Side-chain replacements in a minibinder against lipoprotein LppU

An exposed β-strand edge poses a double chemical problem: its backbone needs hydrogen-bond partners in place of water, while the mixed nonpolar and charged side chains around it need a complementary surface. The site considered here, on lipoprotein LppU from Mycobacteroides, combines such an edge with an adjacent loop. All structures and binding outcomes below are computed, and none comes from an experiment.

Target sequence: MKITGKSKDAALALTDCNAPDTTHRIIQRVATPNECVRDADRRYYRNTAAGEWTACLDIYWNINDCLSVTNEGTHRVACNDSAAPIRIRATKLVLGVANAQMCPVGYPHPVRQYTICTEAQGWQ

Starting binder, 88 residues: ELHEYRLPGASSEFRLVRLRRPRGGRSVTLEIENANGFVIEIRVSTAREFLRIARRYDSLGLTLNGRPIFDEAFLAELYRLVREALAA

Structure prediction before any mutation:
């Protein structure tokens, strides 16, 4: 899955989890956003003629590249791509602990009990 | 005192680089690393806790190019080492 656009106007595109441009993984499919596990990274909600639908999403970190977050959305980039001023890579996975203080920039997941440690690339 | 082990891993990409139990401590910390320096850290106080944590990572949003980080042979080896370290 990948997300484009700003938060309330964001578009969700289905991609193969192995596709190189995938930025998010669906971890649950539920009716309403409140049904997502509380530490899901993002929620994508639609109310269609077939009913309510919510994709509960985690960021799909890949240890071989970086993510760049801009007003245009989230994109995969090479970690050494100096043309992309914002480049964030995952450096550590801490299992069994939800504690951002274990790393310089940590994303704790208190319900599922893990922490993603990240590092900005370059001085940007 | 720290008691550290450096053992080869079973996975072709990841290997156990450190297994520590602080002197007088009741927990074991594993550090698992690939060639690029990405680290997986696990701290557990029982071998049962290790299995529960390691198997639950399948529900996390982190994978390596769409593949699980641990295979069953690697998990079995880590489990045995954790049991030994906790018993020591």
């Amino acid at each position: 899955m990948k997300i484009t656009g700003k938060s309330k106007d964001a578009a969700l595109a289905l991609t193969d989890c192995n596709a190189p441009d995938t930025t998010h993984r669906i971890i649950q499919r539920v009716a309403t956003p409140n049904e997502c596990v509380r530490d899901a990274d993002r929620r994508y909600y639609r109310n269609t003629a077939a009913g309510e639908w919510t994709a509960c999403l985690d960021i799909y970190w890949n240890i071989n590249d970086c993510l760049s977050v801009t007003n245009e959305g989230t994109h995969r980039v090479a970690c050494n791509d100096s043309a992309a001023p914002i480049r964030i890579r995952a450096t550590k996975l801490v299992l069994g602990v939800a504690n951002a203080q274990m790393c310089p920039v940590g994303y704790p997941h208190p319900v599922r009990q893990y922490t993603i440690c990240t590092e900005a690339q370059g001085w940007q | 005192e720290l008691h550290e082990y450096r053992l080869p891993g079973a996975s072709s990409e990841f290997r156990l680089v450190r297994l520590r139990r602080p002197r007088g401590g009741r927990s074991v910390t594993l550090e698992i690393e690939n060639a690029n320096g990405f680290v997986i850290e696990i701290r557990v106080s029982t071998a049962r806790e290790f299995l529960r944590i390691a198997r639950r990572y399948d529900s996390l949003g982190l994978t390596l190019n769409g593949r699980p980080i641990f295979d069953e042979a690697f998990l079995a080896e880590l489990y045995r080492l954790v049991r030994e370290a906790l018993a020591a």

In the starting model, binder strand 4 (including residues 38–42) pairs with the target strand running from T91 to L95, and the binder loop around residues 60–65 lies against target Y60, W61, N62 and I63. Each mutant is compared with the parent, the best design so far. Target residues are identified as such, and all others belong to the binder.

(1) The mutant F38M/I40V ranks far lower than the parent. F38 originally lies against target I63, A90, T91, K92 and L93, and I40 against target L93. The mutant has no reliable bound model, and the effects of the two replacements cannot be separated here.

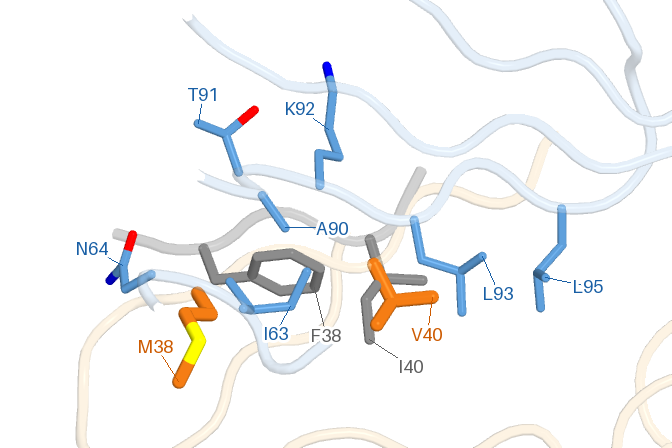
F38M and I40V near target I63, K92, L93 and L95, with old side chains gray, new ones orange and target residues blue. In every panel, a dashed line is a polar contact in that particular model; the text follows the consensus of the predictions, so the two can differ.

(2) F38N is predicted to be strongly deleterious. No dependable complex is obtained. A small polar amide is probably a poor substitute for a phenyl ring on the largely nonpolar surface between target I63 and L93.

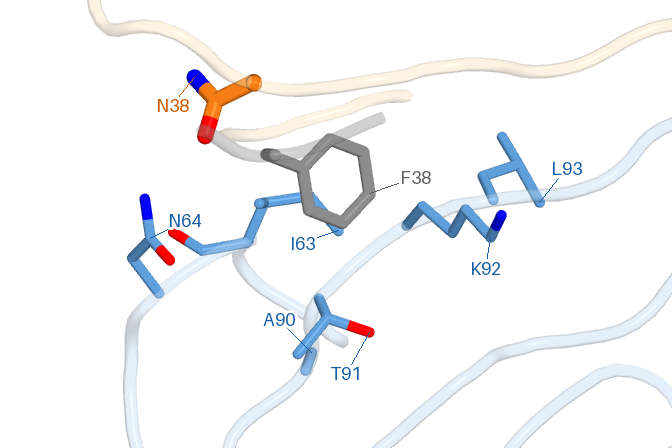
F38N near target I63, A90, K92 and L93.

(3) With F38I, I42F and L64A, predicted affinity is much lower. These positions normally touch the target's I63/L93 patch, L95 and I63, respectively. The mutant cannot be placed with confidence, so the loss is not traceable to any one contact.

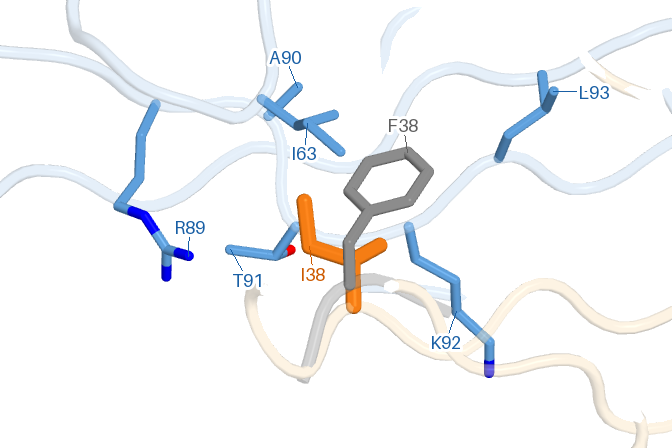
F38I, laid onto the parent's pose, near target I63, A90 and L93.

(4) L64F is predicted to be neutral. Phenylalanine rests on target I63 just as leucine does, suggesting that this loop position has room for a ring but gains nothing from it.

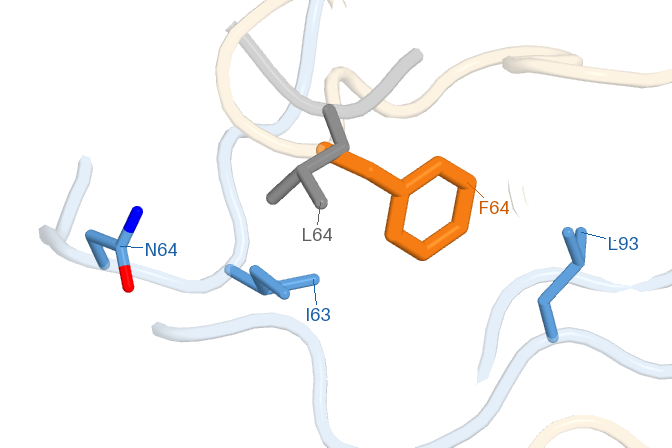
L64F beside target I63, N64 and L93.

(5) F38Y is predicted to bind far worse. Adding only a hydroxyl leaves no credible binding arrangement. The patch around target I63 and A90 may lack either the space or a hydrogen-bond partner for that group.

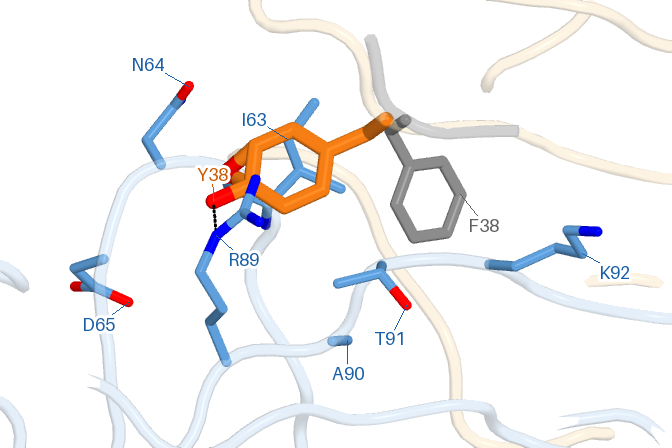
F38Y near target I63, N64, R89 and A90.

(6) F38M alone ranks lower. Methionine keeps target K92 and L93 but gives up target I63, A90 and T91. The binder shifts: R56, Y57 and L60 find new contacts, while L62 leaves target W61 and L93, and T63 leaves target Y60. A flexible chain apparently anchors the binder less well than the flat ring.

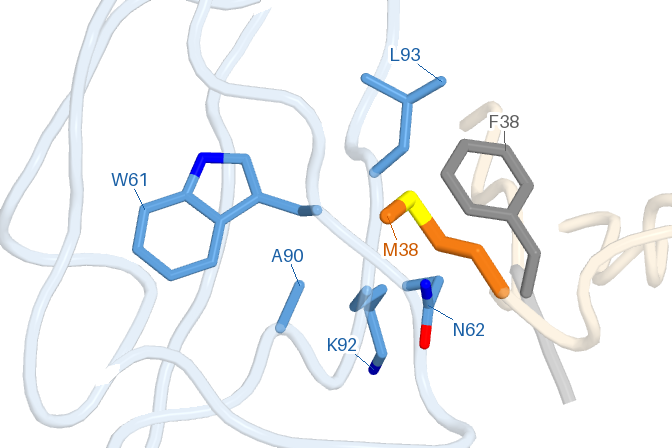
F38M near target A90, K92 and L93, with the old binder laid onto the new pose.

(7) L62V is predicted to be beneficial. Leucine touches target W61, L93 and I116, whereas valine retains only target L93. The contacts do not explain the gain, although a shorter, β-branched side chain might seat the loop more easily. This mutant becomes the parent.

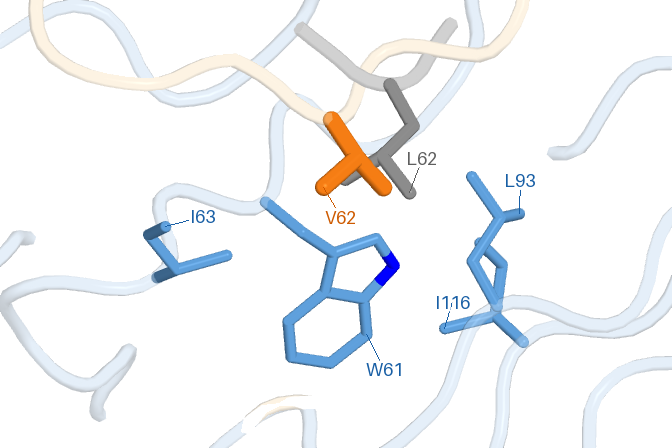
L62V among target W61, I63, L93 and I116.

(8) The combination R56Y/V62F/G66N ranks much lower. F62 reaches target W61 and I116 as well as L93, but T63 loses target Y60. Residue 56 only grazes target R112 before and after, and N66 merely brushes target N18 and Y60. The ring may displace the loop, though none of the replacements is isolated.

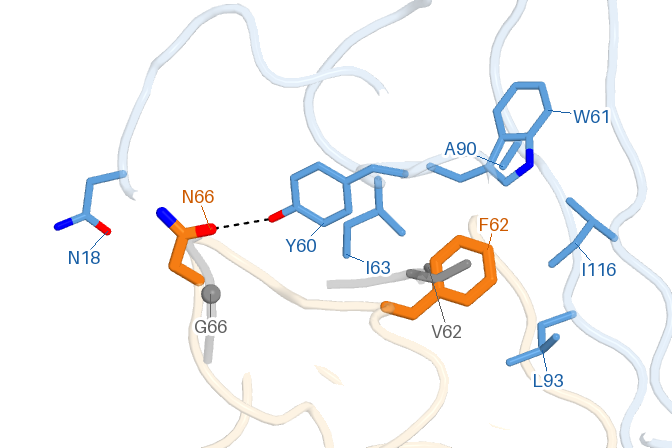
V62F and G66N near target N18, Y60, W61, L93 and I116.

(9) Predicted affinity is far lower for F38L/V39G/G61A. L38 holds only target I63. G39 preserves the backbone bonds to target T91 and L93 but has no side chain to lay against target K92, and A61 loses glycine's faint contact with target R25 and I59. The binder moves, and L64 leaves target I63. Strand pairing thus seems insufficient without the surrounding packing.

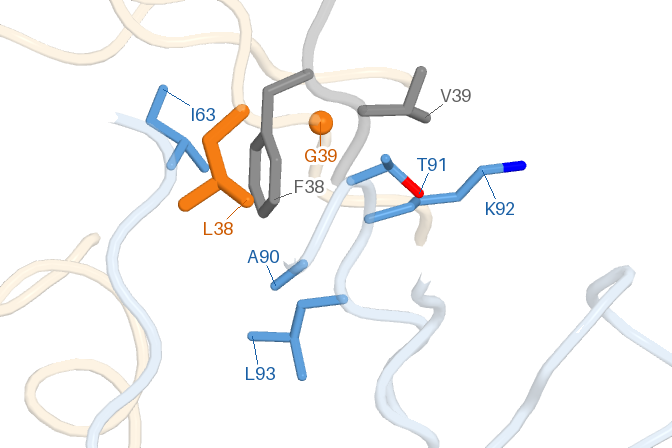
F38L and V39G near target I63, T91, K92 and L93.

(10) N34S with I40V is predicted to bind better. Local contacts change little: residue 34 still skims target I63, and V40 covers target L93 and L95 as I40 does in the parent. However, N36 now hydrogen-bonds to target N64 and the target I63 backbone, and T63 forms a backbone bond with target I63. The smaller side chains may allow a closer approach. Both are carried forward.

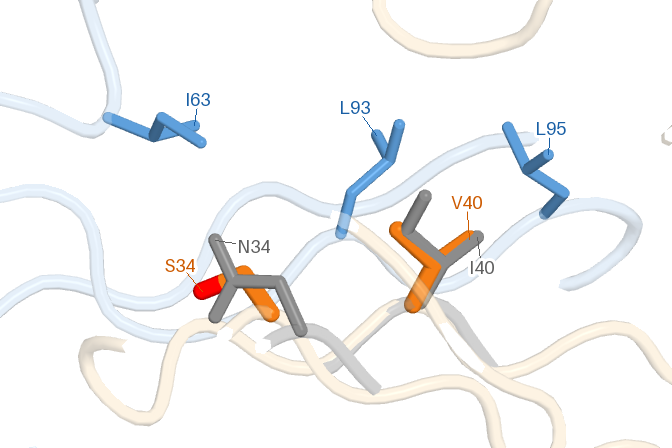
I40V and N34S near target I63, L93 and L95.

(11) N36D together with F38M is predicted to be highly deleterious. D36 loses the bonds to target I63 and N64, perhaps because a carboxylate cannot donate hydrogen bonds as an amide does. M38 loses target T91 and L93, the binder shifts, and the backbone bond from V39 to target T91 breaks. F38M is already unfavorable alone, so the share due to D36 is uncertain.

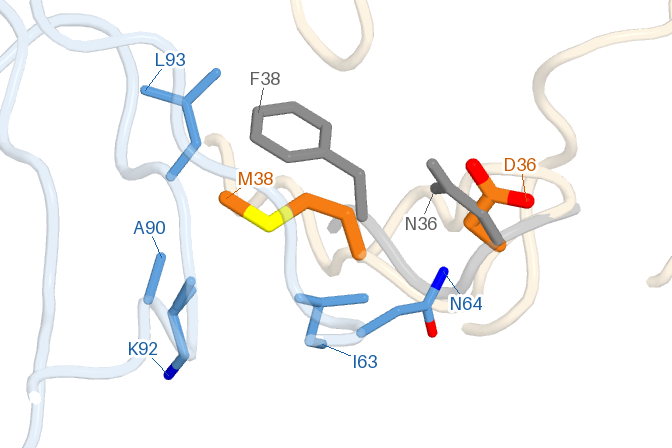
F38M and N36D near target I63, N64, A90 and K92, with the old binder laid onto the new pose.

(12) Y57M/L64W ranks about level with the parent. M57 meets target L95 more fully than tyrosine does, but V40 loses that contact. W64 stays on target I63, again suggesting tolerance of bulk, and N65 comes to rest against target N64. The parent is retained.

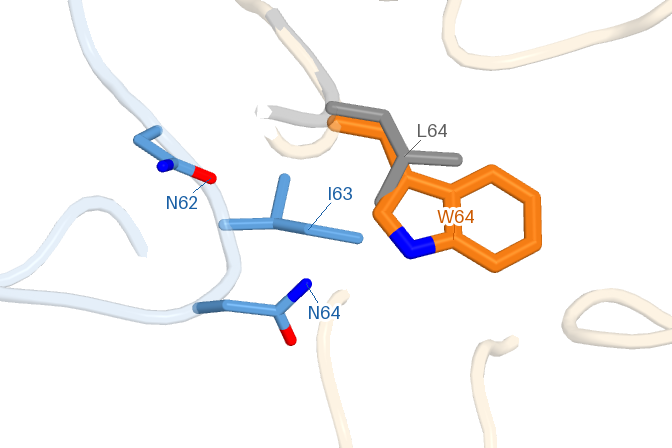
L64W beside target N62, I63 and N64.

(13) The mutant F38W/E41A/L64I is predicted to bind much worse. W38 gains a hydrogen bond to the target A90 backbone but leaves target K92 and L93. A41 maintains strand pairing while forfeiting the salt bridge to target K92 and packing against target K92 and V94. I64 remains on target I63. The losses at 38 and 41 are both plausible causes.

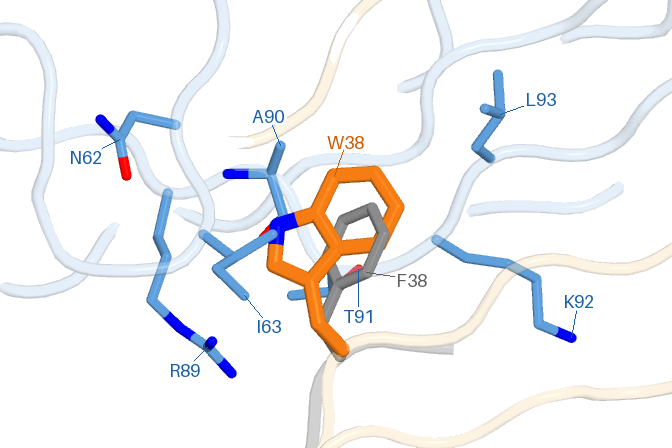
F38W near target I63, A90, T91, K92 and L93.

(14) Predicted affinity is essentially unchanged by E13N, S34A and R43Q. Residue 13 has no stable target contact in either form, and residue 34 stays at the fringe of target I63. Q43 loses a backbone bond to target L95, and V40 slips off target L93, at no evident net cost. None of these replacements is kept.

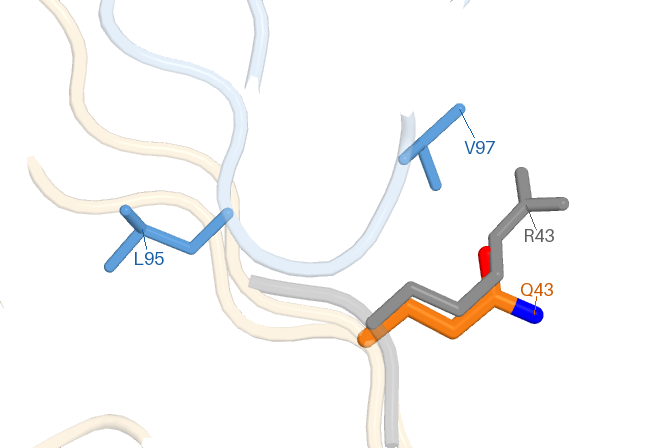
R43Q near target L95 and V97.

(15) I42M/D58N/L64V ranks higher. M42 and V64 preserve packing on target L95 and I63, respectively, while N58 drops a backbone hydrogen bond to target R25. Elsewhere, E13 now touches target I63 and hydrogen-bonds to target N64, and Y57 settles on target L95. These indirect gains may explain the result, but no single replacement can be credited. All three enter the parent.

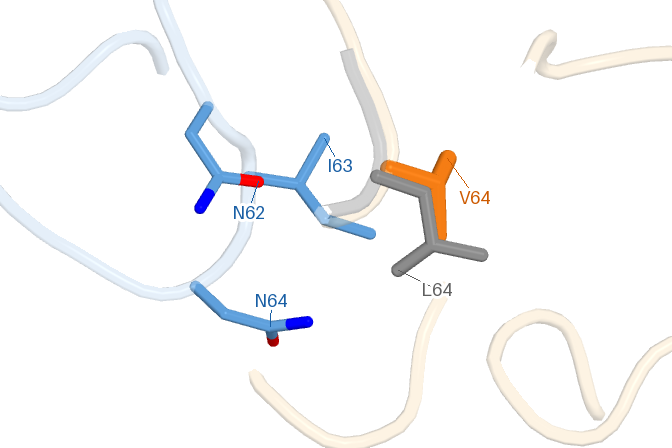
L64V beside target N62, I63 and N64.

(16) F38W on its own lowers predicted affinity sharply. The indole reaches target W61 and keeps target I63, A90 and L93, but loses target T91 and K92. E13 detaches from target I63 and N64, and N36 loses its bond to the target I63 backbone. The larger ring probably pushes these neighbors away.

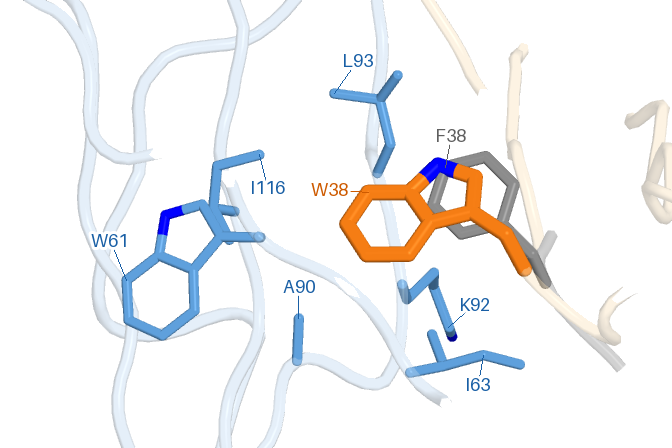
F38W among target W61, I63, A90 and L93, with the old binder laid onto the new pose.

(17) M42Q combined with S59K ranks far lower. In the parent, M42 covers target L95 and the S59 backbone bonds to target R25. The mutant yields no trustworthy complex. An amide against leucine or a positive charge near arginine could be responsible.

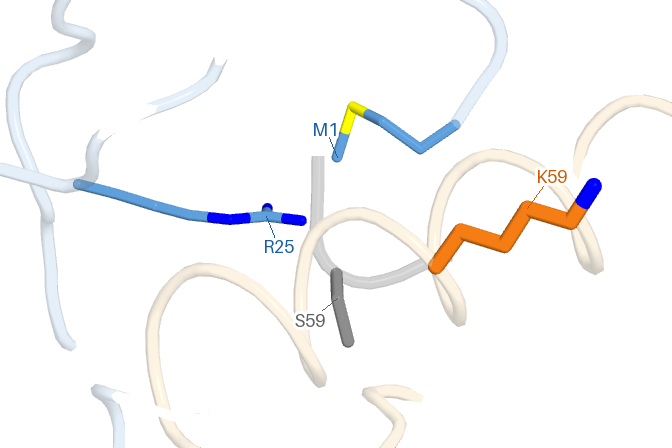
S59K, laid onto the parent's pose, near target M1 and R25.

(18) The pair N36A/V62A is predicted to be deleterious. A36 trades the bonds to target I63 and N64 for a backbone bond to target R89. V62 touches target W61 and I116 in this parent, and A62 reaches neither. E13, S59 and T63 also lose contacts, suggesting that one or both truncations loosen the loops.

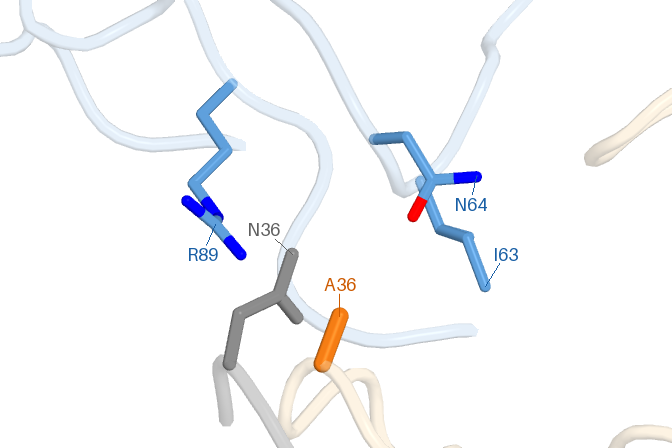
N36A near target I63, N64 and R89.

(19) V40Q is predicted to bind far worse. Valine covers target L93 and L95, whereas glutamine scarcely reaches target L93. E41 loses its backbone bonds to both leucines, and new contacts from R56 and Y57 do not compensate. A polar side chain on this nonpolar surface appears to disrupt strand pairing.

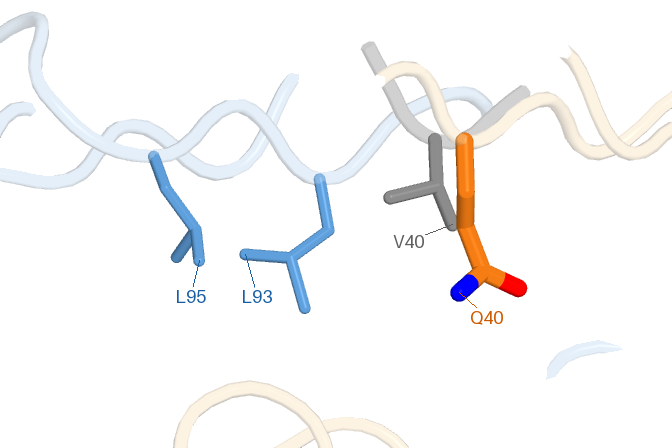
V40Q beside target L93 and L95.

The best design overall is mutant 15, which carries N34S, I40V, I42M, D58N, L62V and L64V. It ranks far higher than the starting binder, and its interface is predicted with confidence.

Final sequence: ELHEYRLPGASSEFRLVRLRRPRGGRSVTLEIESANGFVVEMRVSTAREFLRIARRYNSLGVTVNGRPIFDEAFLAELYRLVREALAA

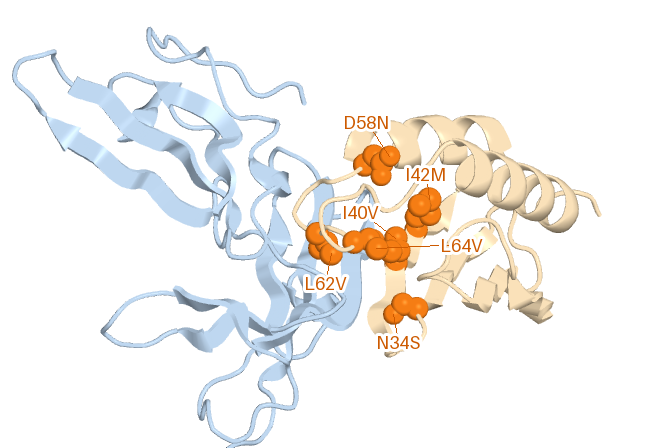
The final complex, with the target pale blue, the binder pale orange and side chains that differ from the start as orange spheres.

For this target, the predictions favor a binder strand paired through V39 and E41 with the backbone of target T91, L93 and L95, and anchored by phenylalanine at 38. Every mutant altering F38 ranks lower, including the single replacements by asparagine, methionine, tyrosine and tryptophan. The target leucines are best matched by nonpolar side chains, here V40 and M42, supported by I53, Y57 and F70. E41 supplies a complementary charge for target K92, although its contribution is not isolated.

Along the target loop, the predictions favor valine over leucine at 62 and a hydrogen-bonding amide at 36, with E13, G61, T63 and N65 adding polar contacts. Position 64 accepts nonpolar side chains of varied size against target I63. They argue against changing F38 or placing glutamine at 40 and, less certainly because the replacements occur in combinations, against a polar residue at 42, lysine at 59, loss of the side chains of N36, V39 or E41, and either alanine or phenylalanine at 62.